The target is a DUF2846 domain-containing protein from the bacterium Paracoccus, and the sequence used here may be only one domain of it. "DUF" marks a domain of unknown function.

Target sequence: MNFWLRVICLLLMPLAAWAEDRPRAGILWNRSGLPATFPLQVKTLPGKDYVVFLVDPDTDDPAIAGYIRGGTFFRLLVPPGNYLLRFAYGTDWRGQDDLFGPDTGWTQIDKPLDFRVIGTSRRSGYLVTLIEENGSMKIVEAAPQDWCQSLRRSSQIREYPKDLPGTTDRDAPKLRYLDQQVQIYDRLCA

The binder is a minibinder of 65 residues, built from helices joined by short loops.

Starting binder sequence: QTFEELYNLDFKKMTIEQLKQFKKKFAKAVEQYEKTDPDSYEAQMVKSMHSGVSYQLEKKEKEQQ

This is the structural model for those sequences.
């Protein structure tokens, strides 16, 4: 085995042209200045990957971006606002500046989606579905999928401590009480 | 507490010192969720918040140069 062939191969590895690993599905960046707490689910077929941009329809400025591994579960939390969903797609990830290279495809939702709090406990959300038909990428559905804050109660039977003031210590029965805890969680609205 | 409290946060109104404190807190939370439950709702929320405060901090520090 020639040592110089191994050294030459390492030196010929192009740093700028090295294919980047696909990002993990999820957020790429949030530049909105706001916390992102509203759900967006996107369904895709396998074969291509996507970047979703949520874009201000008035300024064309993207507020948040996420990476979608095609055919896998994808959910992005987004900031409040009214956004067009714009998708870049392709097969060979080259980084955030070049996306999928010169053959990067694009598609956009017809109408903006509105992400806001409704009342006190409901957050608007959406399920968006993309399919590819005859080489054309299409958004075939953008359905409401709101999340609601729910309460879960849990209960434990506990004994009073022995040193609790006011308790008797002679043959008295064990004193017990119901300890309730309330947990808050998010779920799909009915 | 409630979604109203989360909705009312505005990173653009925070000082550089507040942004540094939040960035440190969210970075630690991201690290913990990456070890335990990286795909959870909470993990995604802290990753987004970390990204948001980091961007806003960088923007404000550039404005001081």
């Amino acid at each position: 085995m020639n040592f110089w062939l191994r050294v030459i191969c390492l030196l010929l590895m192009p740093l700028a042209a090295w294919a980047e690993d696909r990002p993990r599905a999820g957020i790429l960046w949030n530049r909105s200045g706001l916390p992102a707490t509203f759900p967006l689910q996107v369904k895709t077929l396998p074969g291509k990957d996507y970047v979703v941009f949520l874009v201000d329809p008035d300024t064309d400025d993207p507020a948040i971006a996420g990476y979608i591994r095609g055919g896998t579960f994808f959910r992005l939390l987004v900031p409040p606002g009214n956004y067009l969903l714009r998708f870049a797609y392709g097969t060979d990830w080259r980084g955030q500046d070049d996306l999928f290279g010169p053959d990067t495809g694009w598609t956009q939702i017809d109408k903006p989606l509105d992400f806001r709090v409704i009342g006190t406990s409901r957050r608007s959300g959406y399920l968006v579905t993309l399919i590819e038909e005859n080489g054309s990428m299409k958004i075939v559905e953008a359905a409401p999928q709101d999340w609601c804050q729910s309460l879960r109660r849990s209960s434990q039977i506990r004994e009073y401590p022995k040193d609790l003031p006011g308790t008797t210590d002679r043959d008295a029965p064990k004193l017990r009480y119901l300890d309730q805890q309330v947990q808050i969680y998010d779920r799909l609205c009915a | 507490q409630t979604f109203e409290e989360l909705y009312n946060l505005d990173f653009k109104k925070m000082t550089i010192e507040q942004l540094k404190q939040f960035k440190k807190k969210f970075a630690k939370a991201v690290e913990q969720y990456e070890k335990t439950d990286p795909d959870s709702y909470e993990a995604q929320m802290v990753k987004s918040m970390h990204s948001g405060v980091s961007y806003q901090l960088e923007k404000k520090e550039k404005e001081q140069q």

The site on the target combines strands and loops. Its strand residues include I27, W29, N30, T37, I64, R75, L76 and L77, and its loops supply R24, R31, S32, G33, L34, P35, A36, R123 and W147. It therefore offers greasy patches, exposed backbone and several positively charged arginines. In the starting model, binder helix 1 placed F3 against target R123. In the loop after it, the backbone of F11 hydrogen-bonded to the backbone of target G33, and K12 lay against the same glycine. Helix 2 contributed E34, in a salt bridge with target R24. Helix 3 did most of the work: Y41 and Q44 rested on target L77, S48 and S51 hydrogen-bonded to target N30, M49 touched P35, and Y55 covered R31. Every structure and every effect on binding described below was computed, and none was measured in an experiment.

Step 1 made three edits to the binder, L9->F, Q44->F and S48->N. The thing to know about this trio is that it was predicted to weaken the interaction with the target severely, so the incumbent, here the starting design, was kept. In the incumbent, L9 in the loop made only slight contact with target L34 and P35, Q44 lay on L77, and S48 hydrogen-bonded to N30. With the edits, the model settled on no reliable placement, so the new contacts cannot be read. One possible reason is that two bulky phenylalanines did not fit where smaller side chains had sat, but the edits came together and none can be singled out.

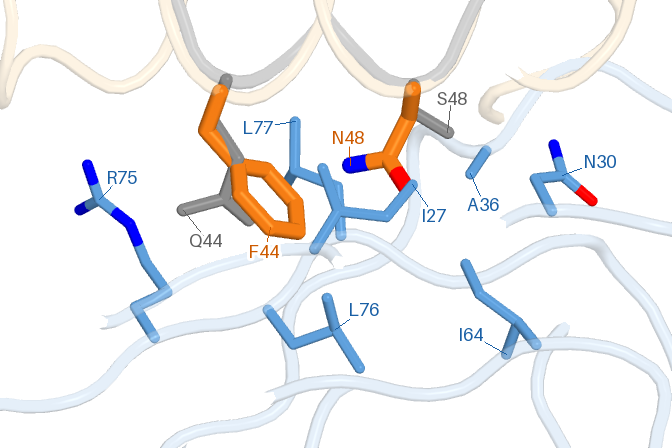
Binder edits S48->N and Q44->F, with the old side chains in gray, the new ones in orange and target residues including N30, R75 and L77 in blue. Only one of the repeated predictions is pictured each time, with dashes for its possible hydrogen bonds; only those that persist from model to model count as bonds in the text.

Step 2 changed one residue near the end of the interface on helix 3, Y55->A. After this edit, the binder was predicted to hold on to the target far more loosely than the incumbent did, and the edit was dropped. Y55 had lain across target R31. Alanine has no ring to cover an arginine, which probably explains the loss, and the model no longer gave a dependable pose. As the only edit in the step, it points directly at Y55.

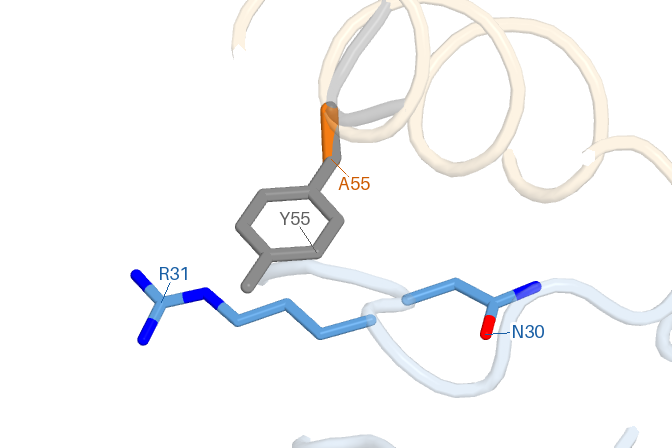
Binder edit Y55->A, laid onto the incumbent's pose, beside target residues N30 and R31.

Step 3 returned to the middle of helix 3 with Q44->Y alone. Applied to the incumbent, the edit was predicted to disfavor binding strongly, and the incumbent stood. Glutamine 44 had rested on target L77, with R75 and L76 close by. Tyrosine is larger and more rigid, and it may have been too bulky for this spot. The modelled complex lost its definite arrangement, so no replacement contact could be assigned.

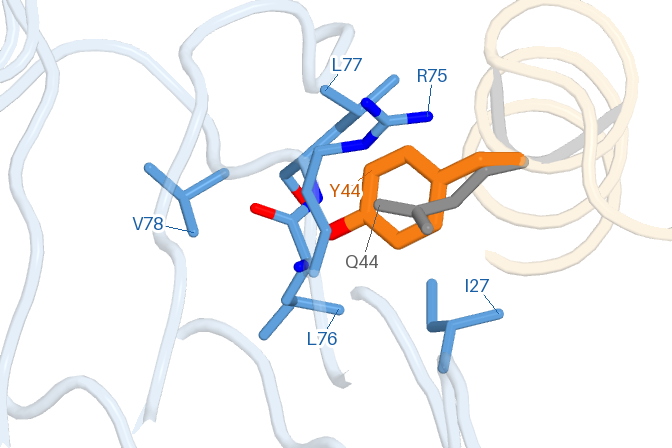
Binder edit Q44->Y, laid onto the incumbent's pose, near target residues I27, R75, L76 and L77.

Step 4 paired F3->Y on helix 1 with S48->Y on helix 3. The thing to know about the pair is that it was predicted to weaken the interaction with the target by a wide margin, and neither edit was carried forward. F3 had packed against target R123, and S48 had hydrogen-bonded to N30. Tyrosine is only slightly larger than phenylalanine but far larger than serine, so crowding at position 48 is a reasonable suspicion. It remains a suspicion, because the two edits were never separated and the pose was unreliable.

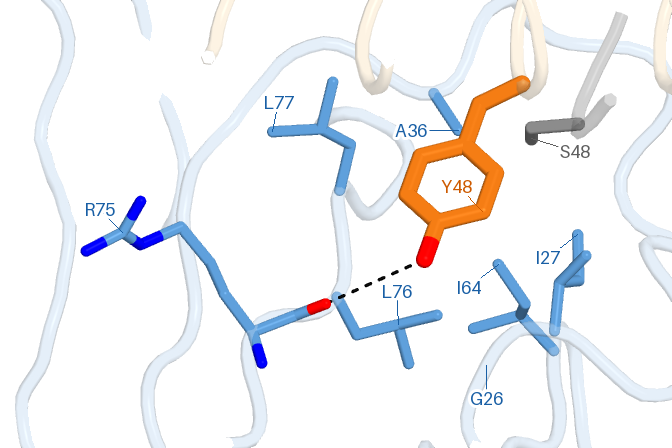
Binder edit S48->Y near target residues I27, A36, I64 and L77.

Step 5 tested position 48 by itself, with S48->W. After the edit, the binder was expected to hold on to the target much more loosely than the incumbent did, and the serine stayed. The incumbent's S48 was a small polar residue hydrogen-bonded to target N30. Tryptophan, the largest side chain, probably could not share that space, and the model found no trustworthy placement for the binder. Here the large loss belongs to position 48 alone.

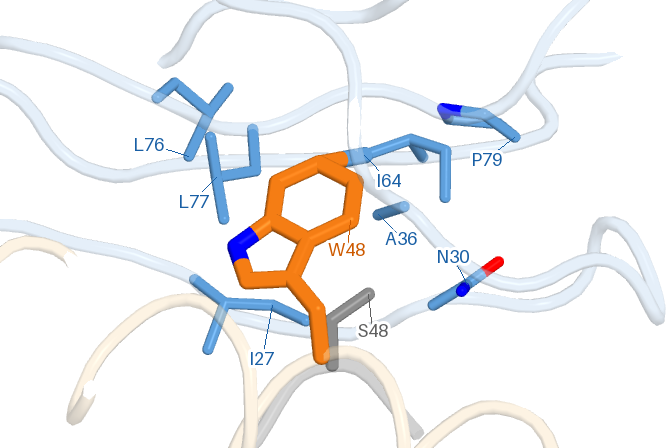
Binder edit S48->W near target residues I27, N30, A36 and I64.

Step 6 combined K12->Q in the loop with Q44->L on helix 3. Applied to the incumbent, the pair was predicted to disfavor binding heavily, and the incumbent was retained. K12 had lain against target G33, and Q44 against L77. Leucine might seem a natural partner for a leucine, but it gives up glutamine's polar end in a place where the charged R75 is also near, and this may have mattered. The change at K12 could equally have contributed, and the uncertain pose does not decide between them.

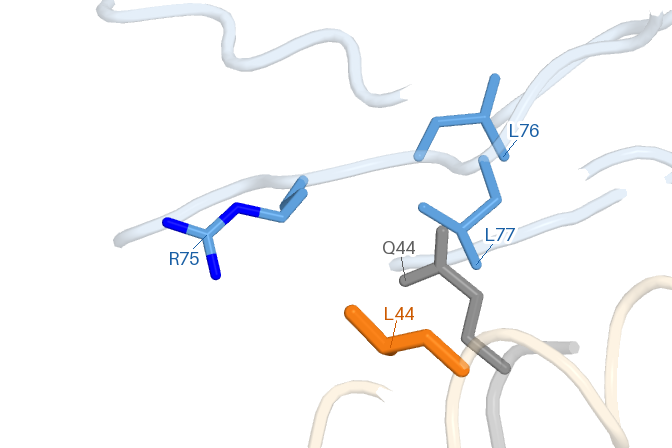
Binder edit Q44->L beside target residues R75, L76 and L77.

Step 7 made the mild edit T2->S near the start of helix 1. The thing to know about T2->S is that it was predicted to leave the interaction with the target essentially alone, and the incumbent was not replaced. Neither the threonine nor the serine made a lasting contact with the target. Exchanging two small hydroxyl-bearing residues away from the working surface would be expected to change little.

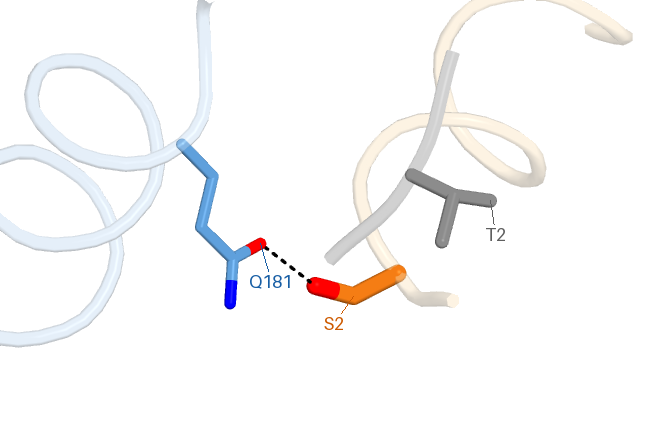
Binder edit T2->S, with the old binder laid onto the new pose, near target residue Q181.

Step 8 joined F11->Y in the loop to Y55->H on helix 3. After these edits, the binder was predicted to hold on to the target more loosely than the incumbent did, and both were set aside. F11 had packed on target G33 and L34 while its backbone hydrogen-bonded to that of G33, and Y55 had covered R31. Histidine has a smaller ring than tyrosine and may have covered the arginine less well. The added hydroxyl at position 11 is another candidate, and without a confident pose the two cannot be told apart.

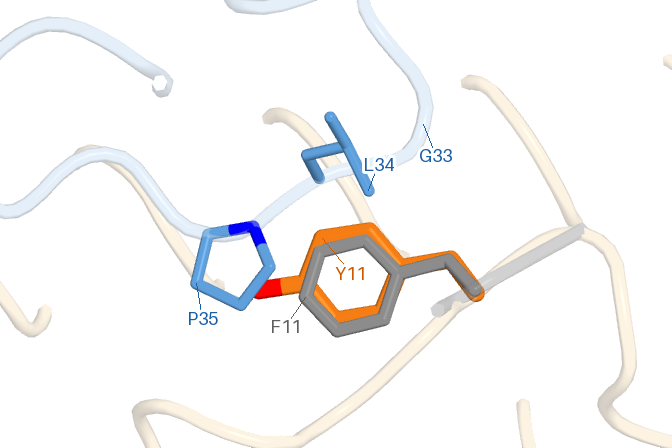
Binder edit F11->Y near target residues G33, L34 and P35.

Step 9 changed the glycine near the middle of helix 3, G52->S. Applied to the incumbent, this single edit was predicted to favor binding strongly, and the new design became the incumbent. Glycine 52 had made only glancing contact with target N30. Serine 52 packed on N30, formed a backbone-to-backbone hydrogen bond with it, and used its side chain to hydrogen-bond to the backbone of G33 and L34. A small hydroxyl group probably suits this stretch of exposed backbone. Elsewhere, binder D39 formed a salt bridge with target R24 and S51 packed on N30, while K12 let go of G33.

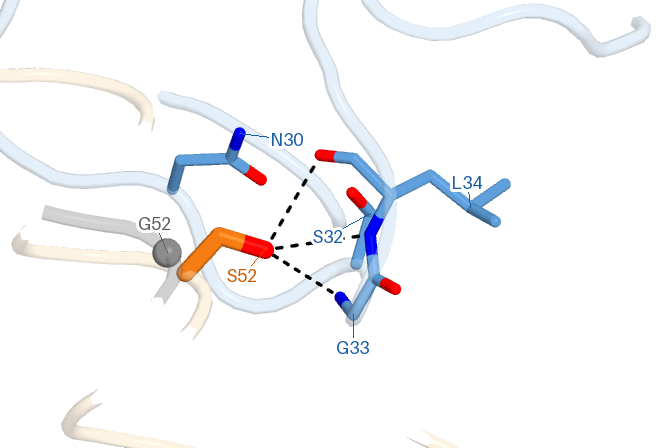
Binder edit G52->S near target residues N30, S32, G33 and L34.

Step 10 made the edit Y7->W on helix 1. The thing to know about Y7->W is that it was predicted to leave the interaction with the target about as strong as before, and Y7 remained. The tyrosine had packed on target T37 and R123 and hydrogen-bonded to R123. Tryptophan kept only the packing on T37. The contacts alone do not show why losing those to R123 cost so little.

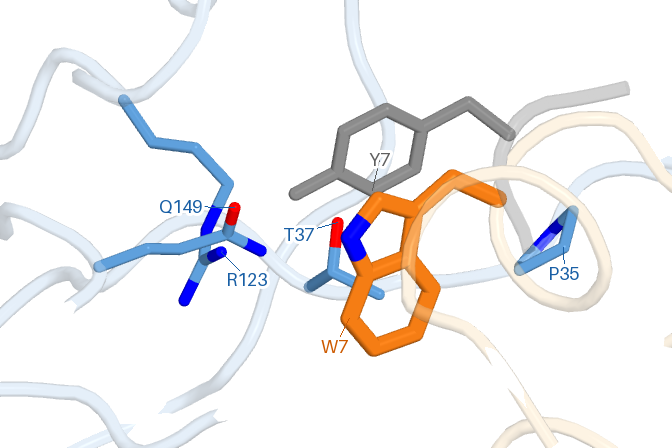
Binder edit Y7->W, with the old binder laid onto the new pose, near target residues P35, T37, R123 and Q149.

Step 11 combined F3->N on helix 1 with S52->W on helix 3. After these edits, the binder was predicted to hold on to the target far more loosely than the incumbent did, so both were rejected. In the incumbent, F3 only grazed target R123, Q149 and D186, whereas S52 was bonded to N30, G33 and L34. Tryptophan is much bulkier than serine and lacks its hydroxyl, so it plausibly disrupted that network. The model gave no firm pose, however, and the asparagine may have added to the loss.

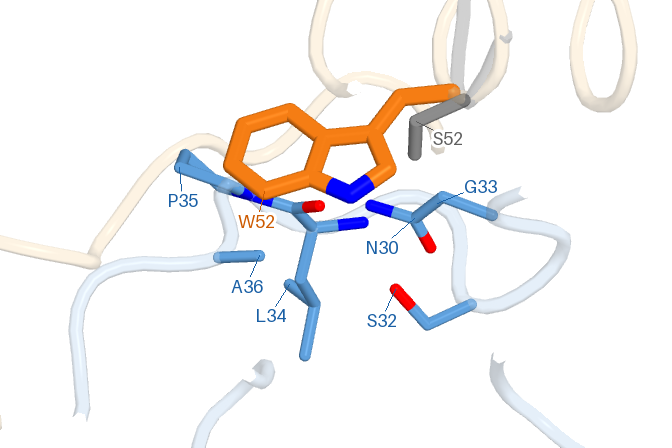
Binder edit S52->W, laid onto the incumbent's pose, near target residues N30, G33, L34 and P35.

Step 12 introduced two acidic residues, Y7->D on helix 1 and Q44->E on helix 3. Applied to the incumbent, the pair was predicted to favor binding, and it was carried forward. D7 exchanged the tyrosine's contacts with target T37 and R123 for a salt bridge with R123. E44 formed a salt bridge with R75, packed on L76 and L77, and hydrogen-bonded to the backbone of L77, where Q44 had made only passing contacts. Opposite charges attract, which probably explains the gain, though how much each edit gave is unknown. F3 also packed on T37 and L6 on P35.

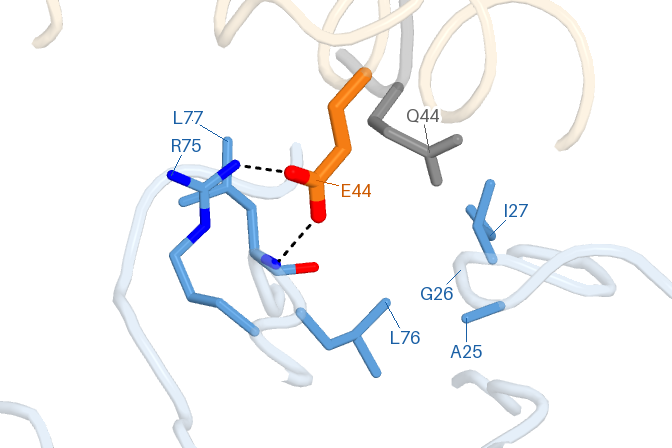
Binder edit Q44->E near target residues I27, R75, L76 and L77.

Step 13 put S48->D and S52->N together on helix 3. The thing to know about this pair is that it was predicted to weaken the interaction with the target, and the incumbent kept both serines. D48 still hydrogen-bonded to target N30 and gained contacts with I27 and A36, and N52 kept the bonds to N30, G33 and L34. But the whole pose shifted: F11 came off L34, E44 off L76 and M45 off L77. The larger side chains may have forced that shift, so local gains came with losses elsewhere.

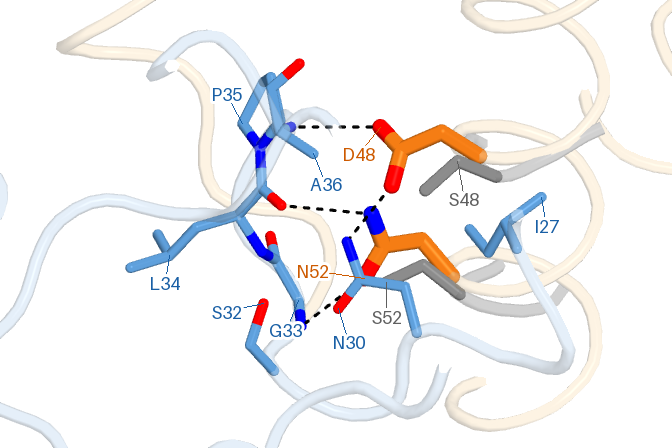
Binder edits S52->N and S48->D, with the old binder laid onto the new pose, near target residues I27, N30, G33, L34 and A36.

Step 14 made three edits, F3->I on helix 1 and E42->Q and M49->A on helix 3. After them, the binder was predicted to hold on to the target more tightly than the incumbent did, and all three were kept. I3 still packed on target T37 and R123 but lost F3's contacts with W147 and D186. Position 42 had no steady contact before or after, and A49 gave up the packing of M49 on P35. D7 gained a hydrogen bond to T37, while S51 left W29. More contacts were lost than gained, so they do not explain the improvement, nor can it be assigned to one edit.

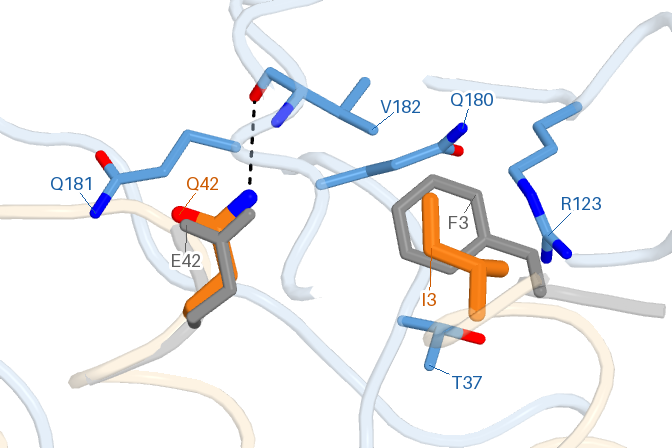
Binder edits F3->I and E42->Q, with the old binder laid onto the new pose, near target residues T37, R123 and V182.

Step 15 paired S48->R with Q56->T, both on helix 3. Applied to the incumbent, the pair was predicted to disfavor binding strongly, and it was discarded. S48 had hydrogen-bonded to target N30 through both its backbone and its side chain, and Q56 had barely met G33. Arginine is long and charged where a small serine had fitted, which is the likelier source of trouble, although Q56->T was never tested separately and the pose was not dependable.

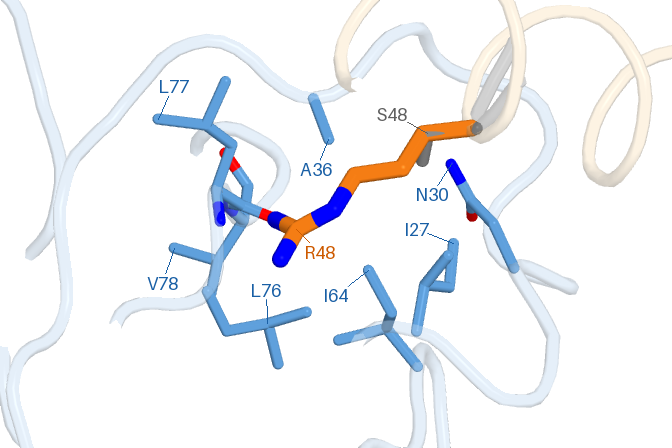
Binder edit S48->R, laid onto the incumbent's pose, near target residues I27, N30, A36 and I64.

The best design overall was therefore the one from step 14, predicted to bind far better than the start. It carries F3->I, Y7->D, E42->Q, Q44->E, M49->A and G52->S.

Final binder sequence: QTIEELDNLDFKKMTIEQLKQFKKKFAKAVEQYEKTDPDSYQAEMVKSAHSSVSYQLEKKEKEQQ

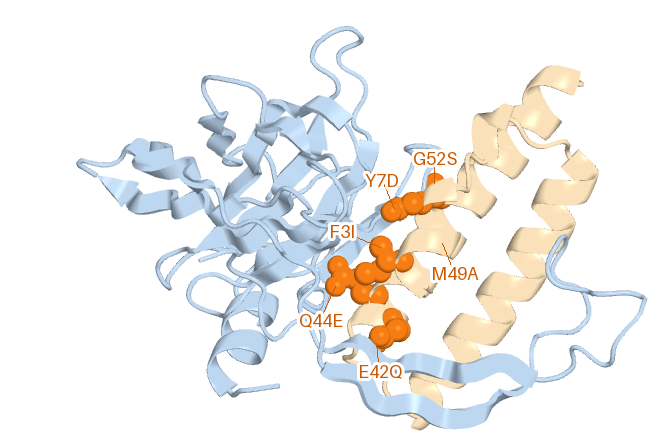
The whole final complex, with the target in pale blue, the binder in pale orange and the side chains that differ from the start as orange spheres.

For this target, the predictions favor a binder whose helix 3 carries most of the interface. Facing target N30, G33 and L34, positions 48 and 52 call for small polar side chains. Serine at 52 was a large gain by itself, and every larger residue tried at either position accompanied a loss, though only S48->W was tested alone. Position 44, beside R75 and L77, favors an acidic residue that can also lie along the leucines; tyrosine failed there alone, and phenylalanine and leucine failed in company. Position 55 needs an aromatic ring over R31, and tyrosine is the safest choice, since alanine was costly and histidine came with a loss in a pair. On helix 1, aspartate at position 7 suits R123, although its gain was shared with E44, and tryptophan was neutral there. Position 3 accepts isoleucine against T37 and R123, again only as part of a group. In the loop, F11 should probably stay, for its packing on G33 and L34. Above all, the predictions advise against bulky side chains where helix 3 runs close to N30, and against judging an edit by its local contacts alone, because a shift of the whole pose can cost more than a new contact brings.